Q: The target is the ribonuclease P protein component from Candidatus Wolfebacteria: MLQKFFRLPIQEWMKDKKSKTIAIKGNFFIVRKRENGKNFSRFGVLASAKVFRGAVKRNRIKRKIFEAIRVSGLCQIPGKDILISVLPVAAGLPEEKIMESLPIILEKI

The starting binder is an antibody Fv: VH: EVQLQQSGPELVKPGASVKISCKASGYTFKKHRMHWVKQSHGKSLEWVGYTFASYNKTGYNQKFKSKATLTLDNSSRTAYMELRSLTSEDSAVYYCVRSDFDDDGITALYWGQGTTLTVSS VL: DIKMTQSPSSMYASLGERVTITCKASQGIENVLSWFQQKPGKSPKTLIYRADKLEDGVPSRFSGSGSGQDYSLTISSLEYEDMGIYYCLQGFATPMTFGAGTKLELK

Structure prediction before any mutation:
Amino acid sequence: MLQKFFRLPIQEWMKDKKSKTIAIKGNFFIVRKRENGKNFSRFGVLASAKVFRGAVKRNRIKRKIFEAIRVSGLCQIPGKDILISVLPVAAGLPEEKIMESLPIILEKI
Amino acid sequence: EVQLQQSGPELVKPGASVKISCKASGYTFKKHRMHWVKQSHGKSLEWVGYTFASYNKTGYNQKFKSKATLTLDNSSRTAYMELRSLTSEDSAVYYCVRSDFDDDGITALYWGQGTTLTVSS
Amino acid sequence: DIKMTQSPSSMYASLGERVTITCKASQGIENVLSWFQQKPGKSPKTLIYRADKLEDGVPSRFSGSGSGQDYSLTISSLEYEDMGIYYCLQGFATPMTFGAGTKLELK
């Protein structure tokens, strides 16, 4: 599980209207990145109720995404605040199929 | 045991280039950032930049962006720093430094033995 | 760039004395601060990481404290082998930056 130090404060992200944001779209994810000036990267995950109707399922997919990020060592890449959103096209798909596409989009960060 | 073995001392003329190596042994080379640090006259320390093999990332302190080129060879577990257009201001001890990373952030730094560069006219 | 202001630049202390060295960052660095020691003719040795974590193999007389912009390294009882130059390093922002060092000498 990715520790809080490396988690993006999403509320602060949403309030910031000035920072340049670059979006990378994959099959089941959109990844938005901003420069943060830090010697490491931070990650946030959005999984809406429209994609995952149960809170248990939403929390489970978030944990799996954060664990993949932790194991990958991507937080060691300096300078990026990264927001990962699960796209609506993923609704109703098995978690395994959604997770198979994650490494591909993470390589583009 | 983590060990960083740097190439030996260099004596070079102004205007030349030099390439310093840092060979890592121990754990997985590609999962850790390798940094380079300049120590001038045994006192001031400056971060030059880093390499990160897992994601083929390299970054530089802006001060050194036109001076240094950082590369790595994953198969030989060796990091390299090339310094070009040498002047006497480049005379220093240069260290490679491996940073470790745990669940709570950056942990210990492991330092190479240093490479002394002397640029003499 | 984050400026690290280290104090004092040098100091004299007696064996057994409690020694405190400080670093002030020009902005908050969220405890991403290391302390290391360099003895004459040797490469640096890390003592403390993340402000207050003792590196394996480092004597327990060394400790670190602080938060935000203000950090300290303490040696609870100075030993002869503790002479050398001590540096702080912030790893929070790019570029990483060092304090100017504190030379610790026997009285």

Where do they meet?

A: The site includes target Phe5 and Phe6, the loop from Gly37 to Phe40, and the stretch from Arg70 to Pro78. Numbering is sequential along each chain. Binder residues are marked VH or VL, and unmarked ones are the target's. Every structure and binding outcome here is a prediction from a modeled interface, not a measurement.

Q: What does VH K31S/R33Y with VL T94A do? VH Arg33 hydrogen-bonds to Asn39 and Gln76, while the backbones of VH Lys31 and VL Thr94 bond to Gln76 and Gly37, respectively.

A: This mutant is a far poorer predicted binder, so the starting design remains the current lead. VH Tyr33 lies against Gln76 and Ile77, VL Ala94 meets Asn39, and VH Ser31 makes no lasting contact. The new packing probably cannot repay the lost hydrogen bonds.

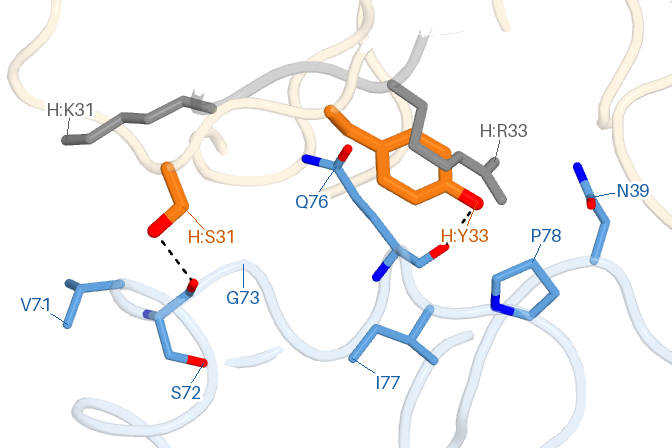
VH K31S/R33Y near Asn39, Gln76 and Ile77, with old side chains gray, new ones orange and target residues blue. Dashes in these pictures mark polar contacts in a single prediction; only those that persist from model to model count as bonds in the text.

Q: How about VH D102N with VL F92Y/M96Q? VH Asp102 grazes Phe6, VL Phe92 rests on Lys38 and Phe40, and VL Met96 on Asn39.

A: The predicted effect is positive, making this the current lead. VL Tyr92 keeps its packing and adds a hydrogen bond to Lys38, VL Gln96 stays on Asn39, and VH Asn102 remains peripheral. VH Asp104 also gains a salt bridge to Arg70. The extra polar contacts may help, though no mutation can be credited alone.

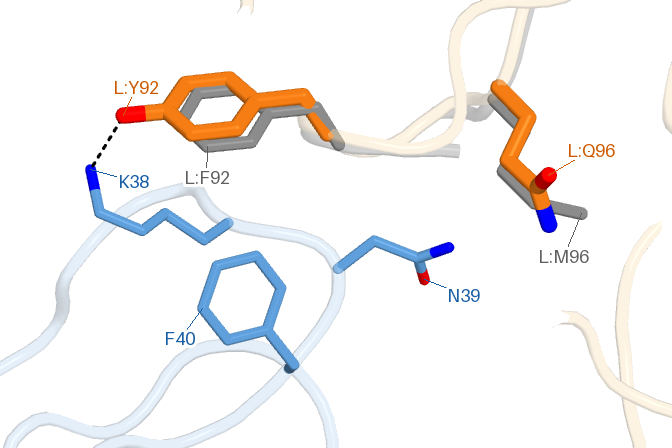
VL F92Y/M96Q beside Lys38, Asn39 and Phe40.

Q: VH Phe52 covers Gln76 and Ile77, VH Ser99 hydrogen-bonds to Gln76, and VL Tyr92 to Lys38. What comes of VH F52W/S99R with VL Y92F?

A: It is computed to be strongly unfavorable. VH Trp52 and VL Phe92 retain their packing, but the Lys38 bond disappears and VH Arg99 only brushes Gln76. Two larger side chains may crowd the space around that glutamine.

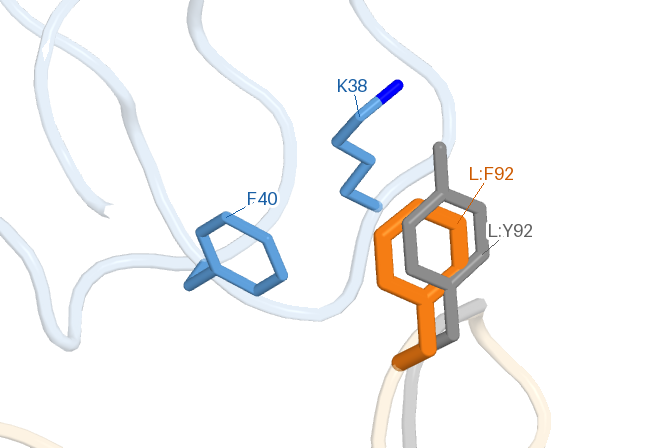
VL Y92F with Lys38 and Phe40.

Q: And VH K31G/Y55G/F101L? VH Lys31 bonds to Gln76 through its backbone. VH Tyr55 bonds to the Ser72 backbone and lies across Ser72, Leu74 and Ile77, while VH Phe101 contacts Phe6, Phe40 and Gln76.

A: That is predicted to be very harmful. VH Gly31 keeps the backbone bond, but VH Gly55 holds nothing and VH Leu101 misses Phe40. Removing two rings likely leaves hydrophobic target surface uncovered.

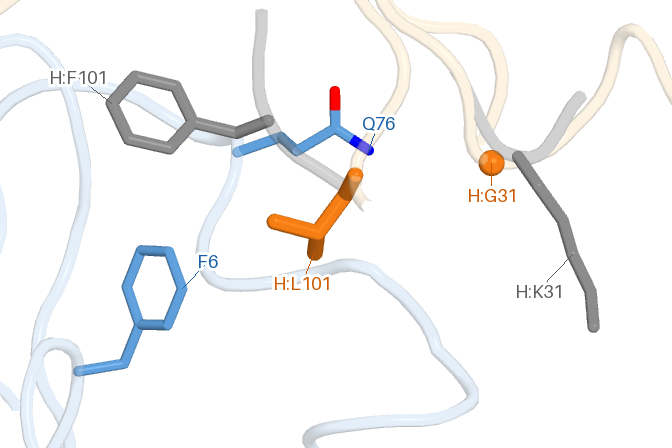
VH K31G/F101L near Phe6 and Gln76, with the old binder overlaid on the new pose.

Q: What of VH F52R/D103E/D104N? VH Phe52 sits on Gln76 and Ile77, and both aspartates engage Arg70.

A: Predicted binding falls sharply. VH Arg52 hydrogen-bonds to Gln76 but leaves Ile77, and VH Glu103 and VH Asn104 both let go of Arg70. A charged group may suit the surface by Ile77 poorly, compounding the lost salt bridge.

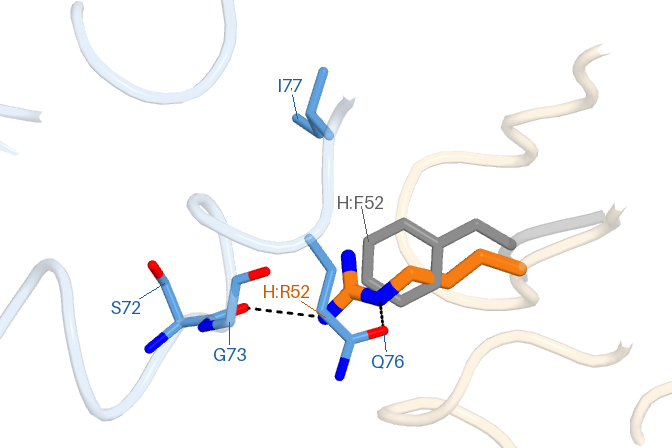
VH F52R beside Gln76 and Ile77.

Q: VH F52W/F101S/D103Y changes that same ring, the ring on Phe6, Phe40 and Gln76, and an aspartate against Arg70. How does it fare?

A: The predicted effect is strongly negative. VH Trp52 still covers Gln76 and Ile77, but VH Ser101 merely skims Gln76, and VH Tyr103 hardly reaches Gln3. One plausible cause is that serine is too small and polar to cover the target's phenylalanines.

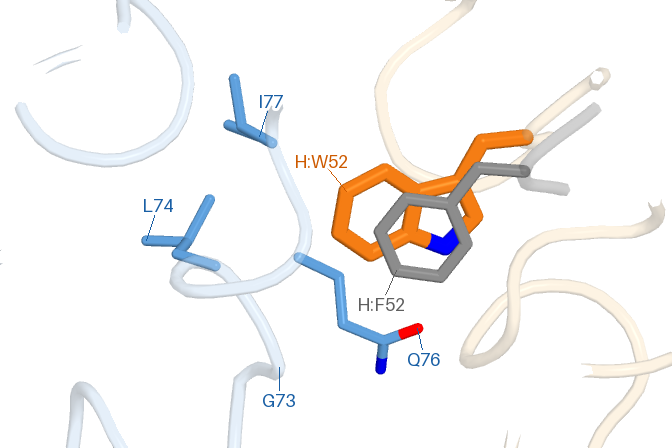
VH F52W near Gly73, Leu74, Gln76 and Ile77.

Q: What about VH Y50T/Y55V/N102G? VH Tyr50 rests on Pro78, VH Tyr55 spans Ser72, Leu74 and Ile77, and VH Asn102 grazes Phe6 and Gln76.

A: It is a poorer predicted binder. VH Thr50 loses Pro78, VH Val55 keeps only Ile77, and VH Gly102 just brushes Phe6. The short, branched replacements seem to lack the tyrosines' reach.

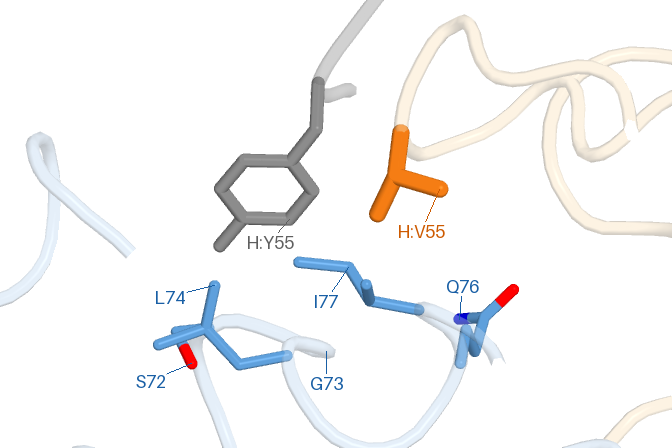
VH Y55V with Ser72, Leu74 and Ile77.

Q: And VH F52P/F101G/D103S, replacing the two rings that flank Gln76 and an aspartate touching Arg70?

A: This is computed to be highly unfavorable. VH Pro52 and VH Gly101 have no stable contacts, VH Ser103 only skims Gln3, and the binder shifts on the target. A new salt bridge from VL Glu30 to Lys38 apparently cannot offset the missing aromatic packing.

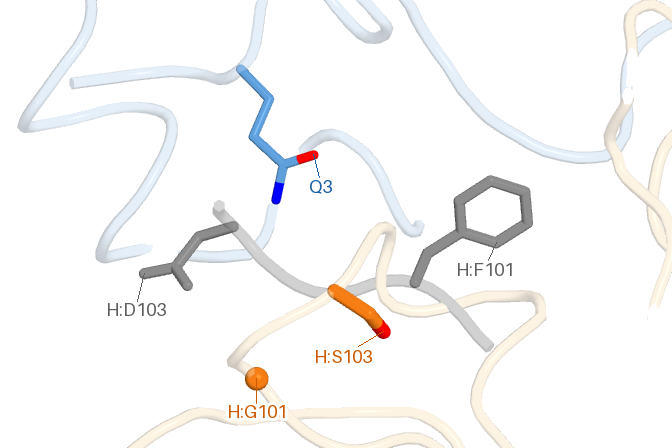
VH F101G/D103S near Gln3, with the old binder overlaid on the new pose.

Q: VH Ile106 leans on Phe5. What does VH I106F do alone?

A: It is predicted to be harmless but no real gain, so the current lead stands. The ring contacts Phe6, Phe40 and Gln76 instead of Phe5, perhaps trading one patch for another of similar worth.

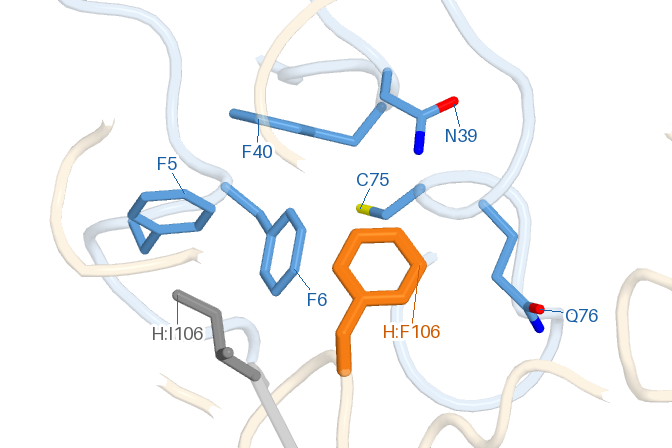
VH I106F among Phe5, Phe6, Phe40 and Gln76.

Q: How does VH R33Q/F52N with VL T94Y compare? VH Arg33 bonds to Asn39 and Gln76, VH Phe52 covers Gln76 and Ile77, and VL Thr94 now bonds to Asn39.

A: The predicted effect is neutral, and the mutations are not kept. VH Gln33 preserves the bond to the Gln76 backbone, VH Asn52 still meets Ile77, and VL Tyr94 reaches Pro78 while bonding backbone to backbone with Gly37. Those gains may balance the losses at Asn39.

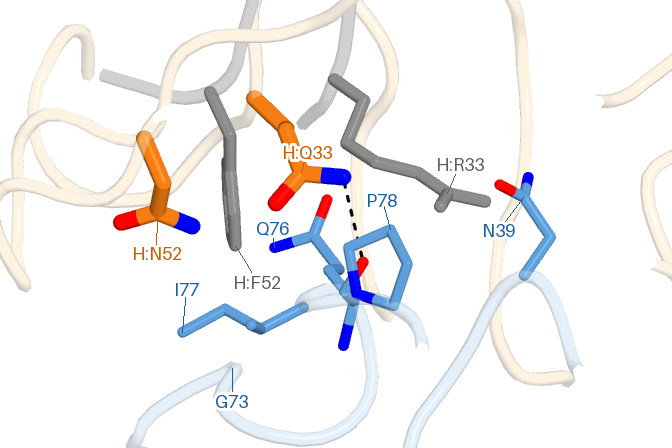
VH R33Q/F52N near Asn39, Gln76 and Ile77.

Q: VL Ala93 makes only glancing contact with Gly37, Lys38 and Asn39. What happens with VL A93Y?

A: That mutation is predicted to be helpful and joins the current lead. VL Tyr93 lies against Lys38, whose long hydrocarbon stem probably suits a ring. Nearby, VL Tyr92 loses its Lys38 hydrogen bond but gains Phe5, and VL Thr94 regains its backbone bond to Gly37.

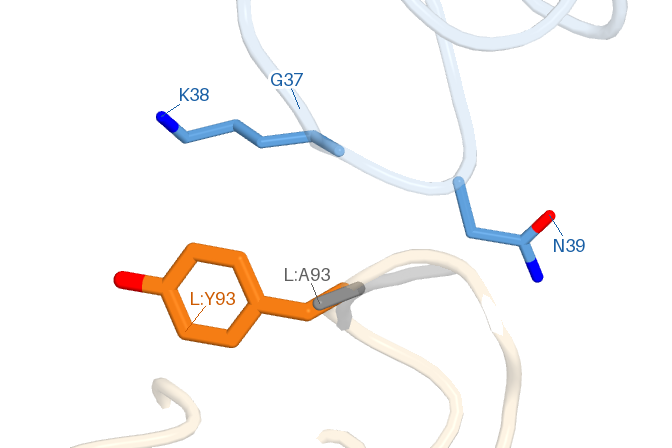
VL A93Y beside Gly37, Lys38 and Asn39.

Q: What about VH T28D/S54R/T107F, where none of the original residues consistently touches the target?

A: It is computed to be favorable, and all three carry forward. VH Arg54 forms a salt bridge with Glu107, VH Phe107 grazes Asn39, and VH Asp28 stays out of contact. Gln76 also exchanges its bond to the VH Lys31 backbone for one to the VH Phe101 backbone. The charge pair could explain the gain, but it is not isolated.

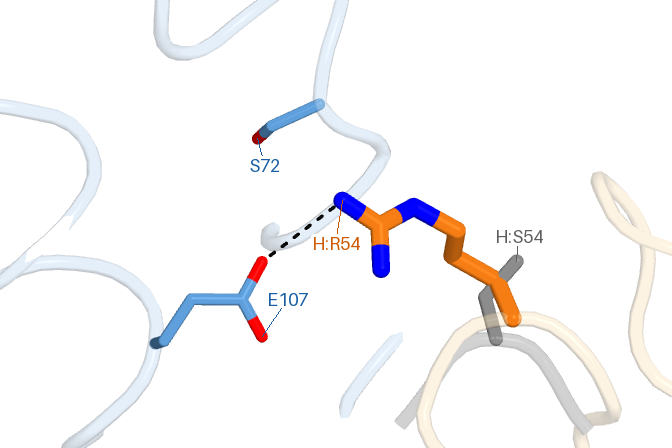
VH S54R with Ser72 and Glu107.

Q: Does VH F52Y, adding a hydroxyl to the ring on Gln76 and Ile77, change anything?

A: Predicted binding is about level, so VH Phe52 stays. The tyrosine keeps the packing and bonds to the Gly73 backbone, while VH Arg54 leaves Glu107 for the backbones of Val71 and Ser72. These changes may cancel out.

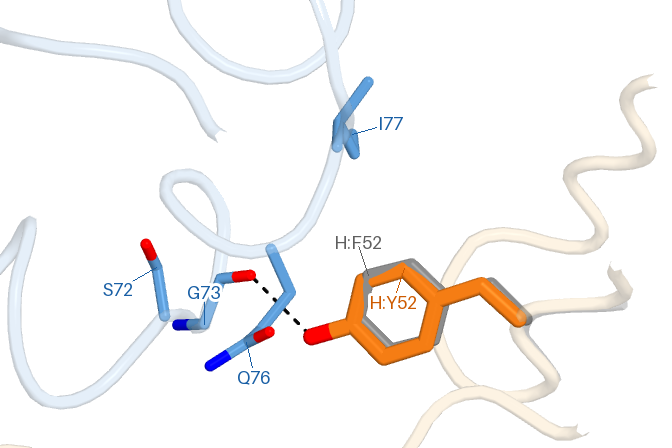
VH F52Y near Gly73, Gln76 and Ile77.

Q: And VH Y55Q/G105W with VL Y93W? VH Tyr55 holds Ser72, Leu74 and Ile77, VH Gly105 skims Phe5 and Phe6, and VL Tyr93 rests on Lys38.

A: The predicted effect is negative. VH Gln55 retains Leu74 and Ile77 but loses Ser72, VH Trp105 finds no steady partner, and VL Trp93 covers Gly37 and Lys38. Losing the ring and hydrogen bond of VH Tyr55 may outweigh the added packing.

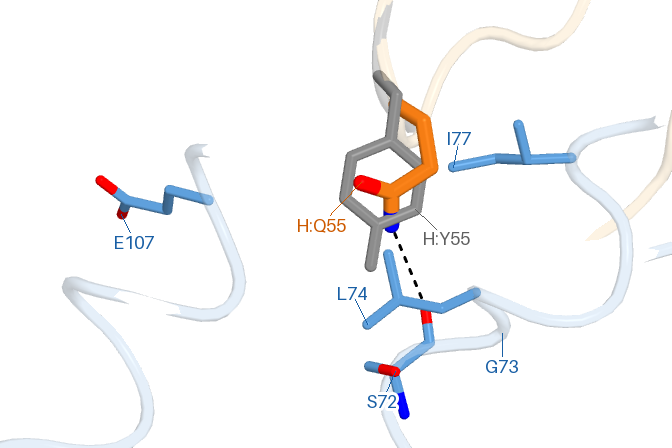
VH Y55Q beside Ser72, Leu74 and Ile77.

Q: What follows from VH Y55T with VL Y92E/Q96T? VH Tyr55 has those same partners, VL Tyr92 contacts Phe5, Lys38 and Phe40 and bonds to the Asn39 backbone, and VL Gln96 now only brushes Asn39.

A: This is a much poorer predicted binder. VL Glu92 forms a salt bridge with Lys38 and VL Thr96 bonds to Asn39, yet the glutamate misses Phe5 and VH Thr55 keeps only Ile77. Polar groups pay to shed water, so the new bonds probably cannot replace two rings.

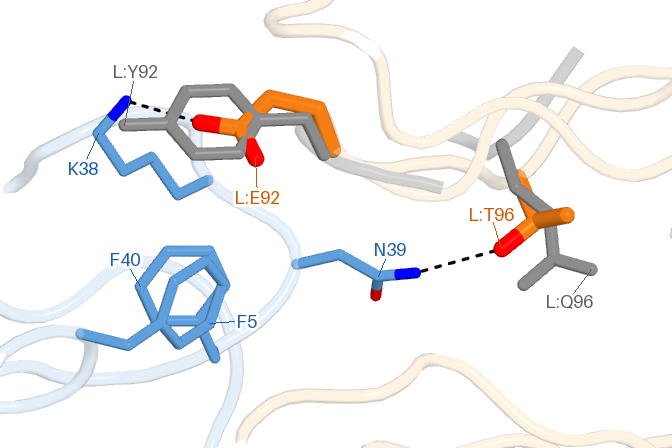
VL Y92E/Q96T with Phe5, Lys38, Asn39 and Phe40.

Q: Which design comes out best overall?

A: The one carrying VH T28D/S54R/D102N/T107F and VL F92Y/A93Y/M96Q, a far better predicted binder than the start: VH: EVQLQQSGPELVKPGASVKISCKASGYDFKKHRMHWVKQSHGKSLEWVGYTFARYNKTGYNQKFKSKATLTLDNSSRTAYMELRSLTSEDSAVYYCVRSDFNDDGIFALYWGQGTTLTVSS VL: DIKMTQSPSSMYASLGERVTITCKASQGIENVLSWFQQKPGKSPKTLIYRADKLEDGVPSRFSGSGSGQDYSLTISSLEYEDMGIYYCLQGYYTPQTFGAGTKLELK

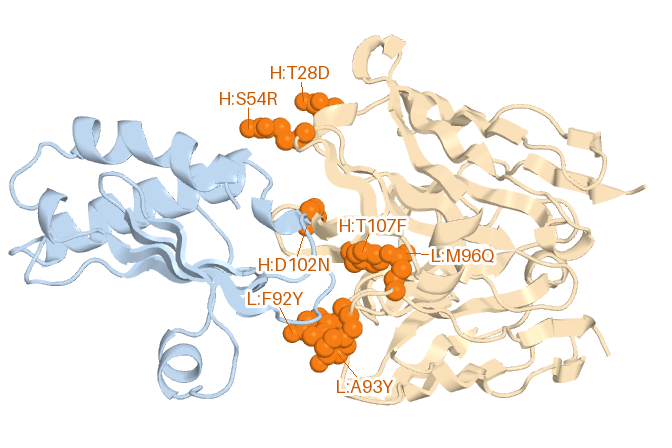
The final complex, with the target pale blue, the binder pale orange and side chains that differ from the start as orange spheres.

Q: So what does this target want from a binder?

A: The predictions favor an aromatic core: VH Phe101 against Phe5, Phe6 and Phe40, VH Tyr55 across Ser72, Leu74 and Ile77, and VH Tyr50 on Pro78. They also favor VL Tyr92 and VL Tyr93 around Lys38, the latter being the only gain traced to a single mutation.

Polar contacts complete the preferred interface. VH Arg33 bonds to Asn39 and Gln76, the VL backbone bonds to Gly37 and Asn39, and complementary charges pair VH Arg54 with Glu107 and VH Asp103 with Arg70. There is some latitude: VH Ile106 can become phenylalanine, and VH Phe52 can become tyrosine or, alongside other mutations, asparagine.

The predictions argue against small or polar replacements for VH Tyr55 and VH Phe101, and against tryptophan, arginine or proline in place of VH Phe52, though all were seen only in combinations. Above all, they favor adding contacts at the edge while keeping the central rings in place.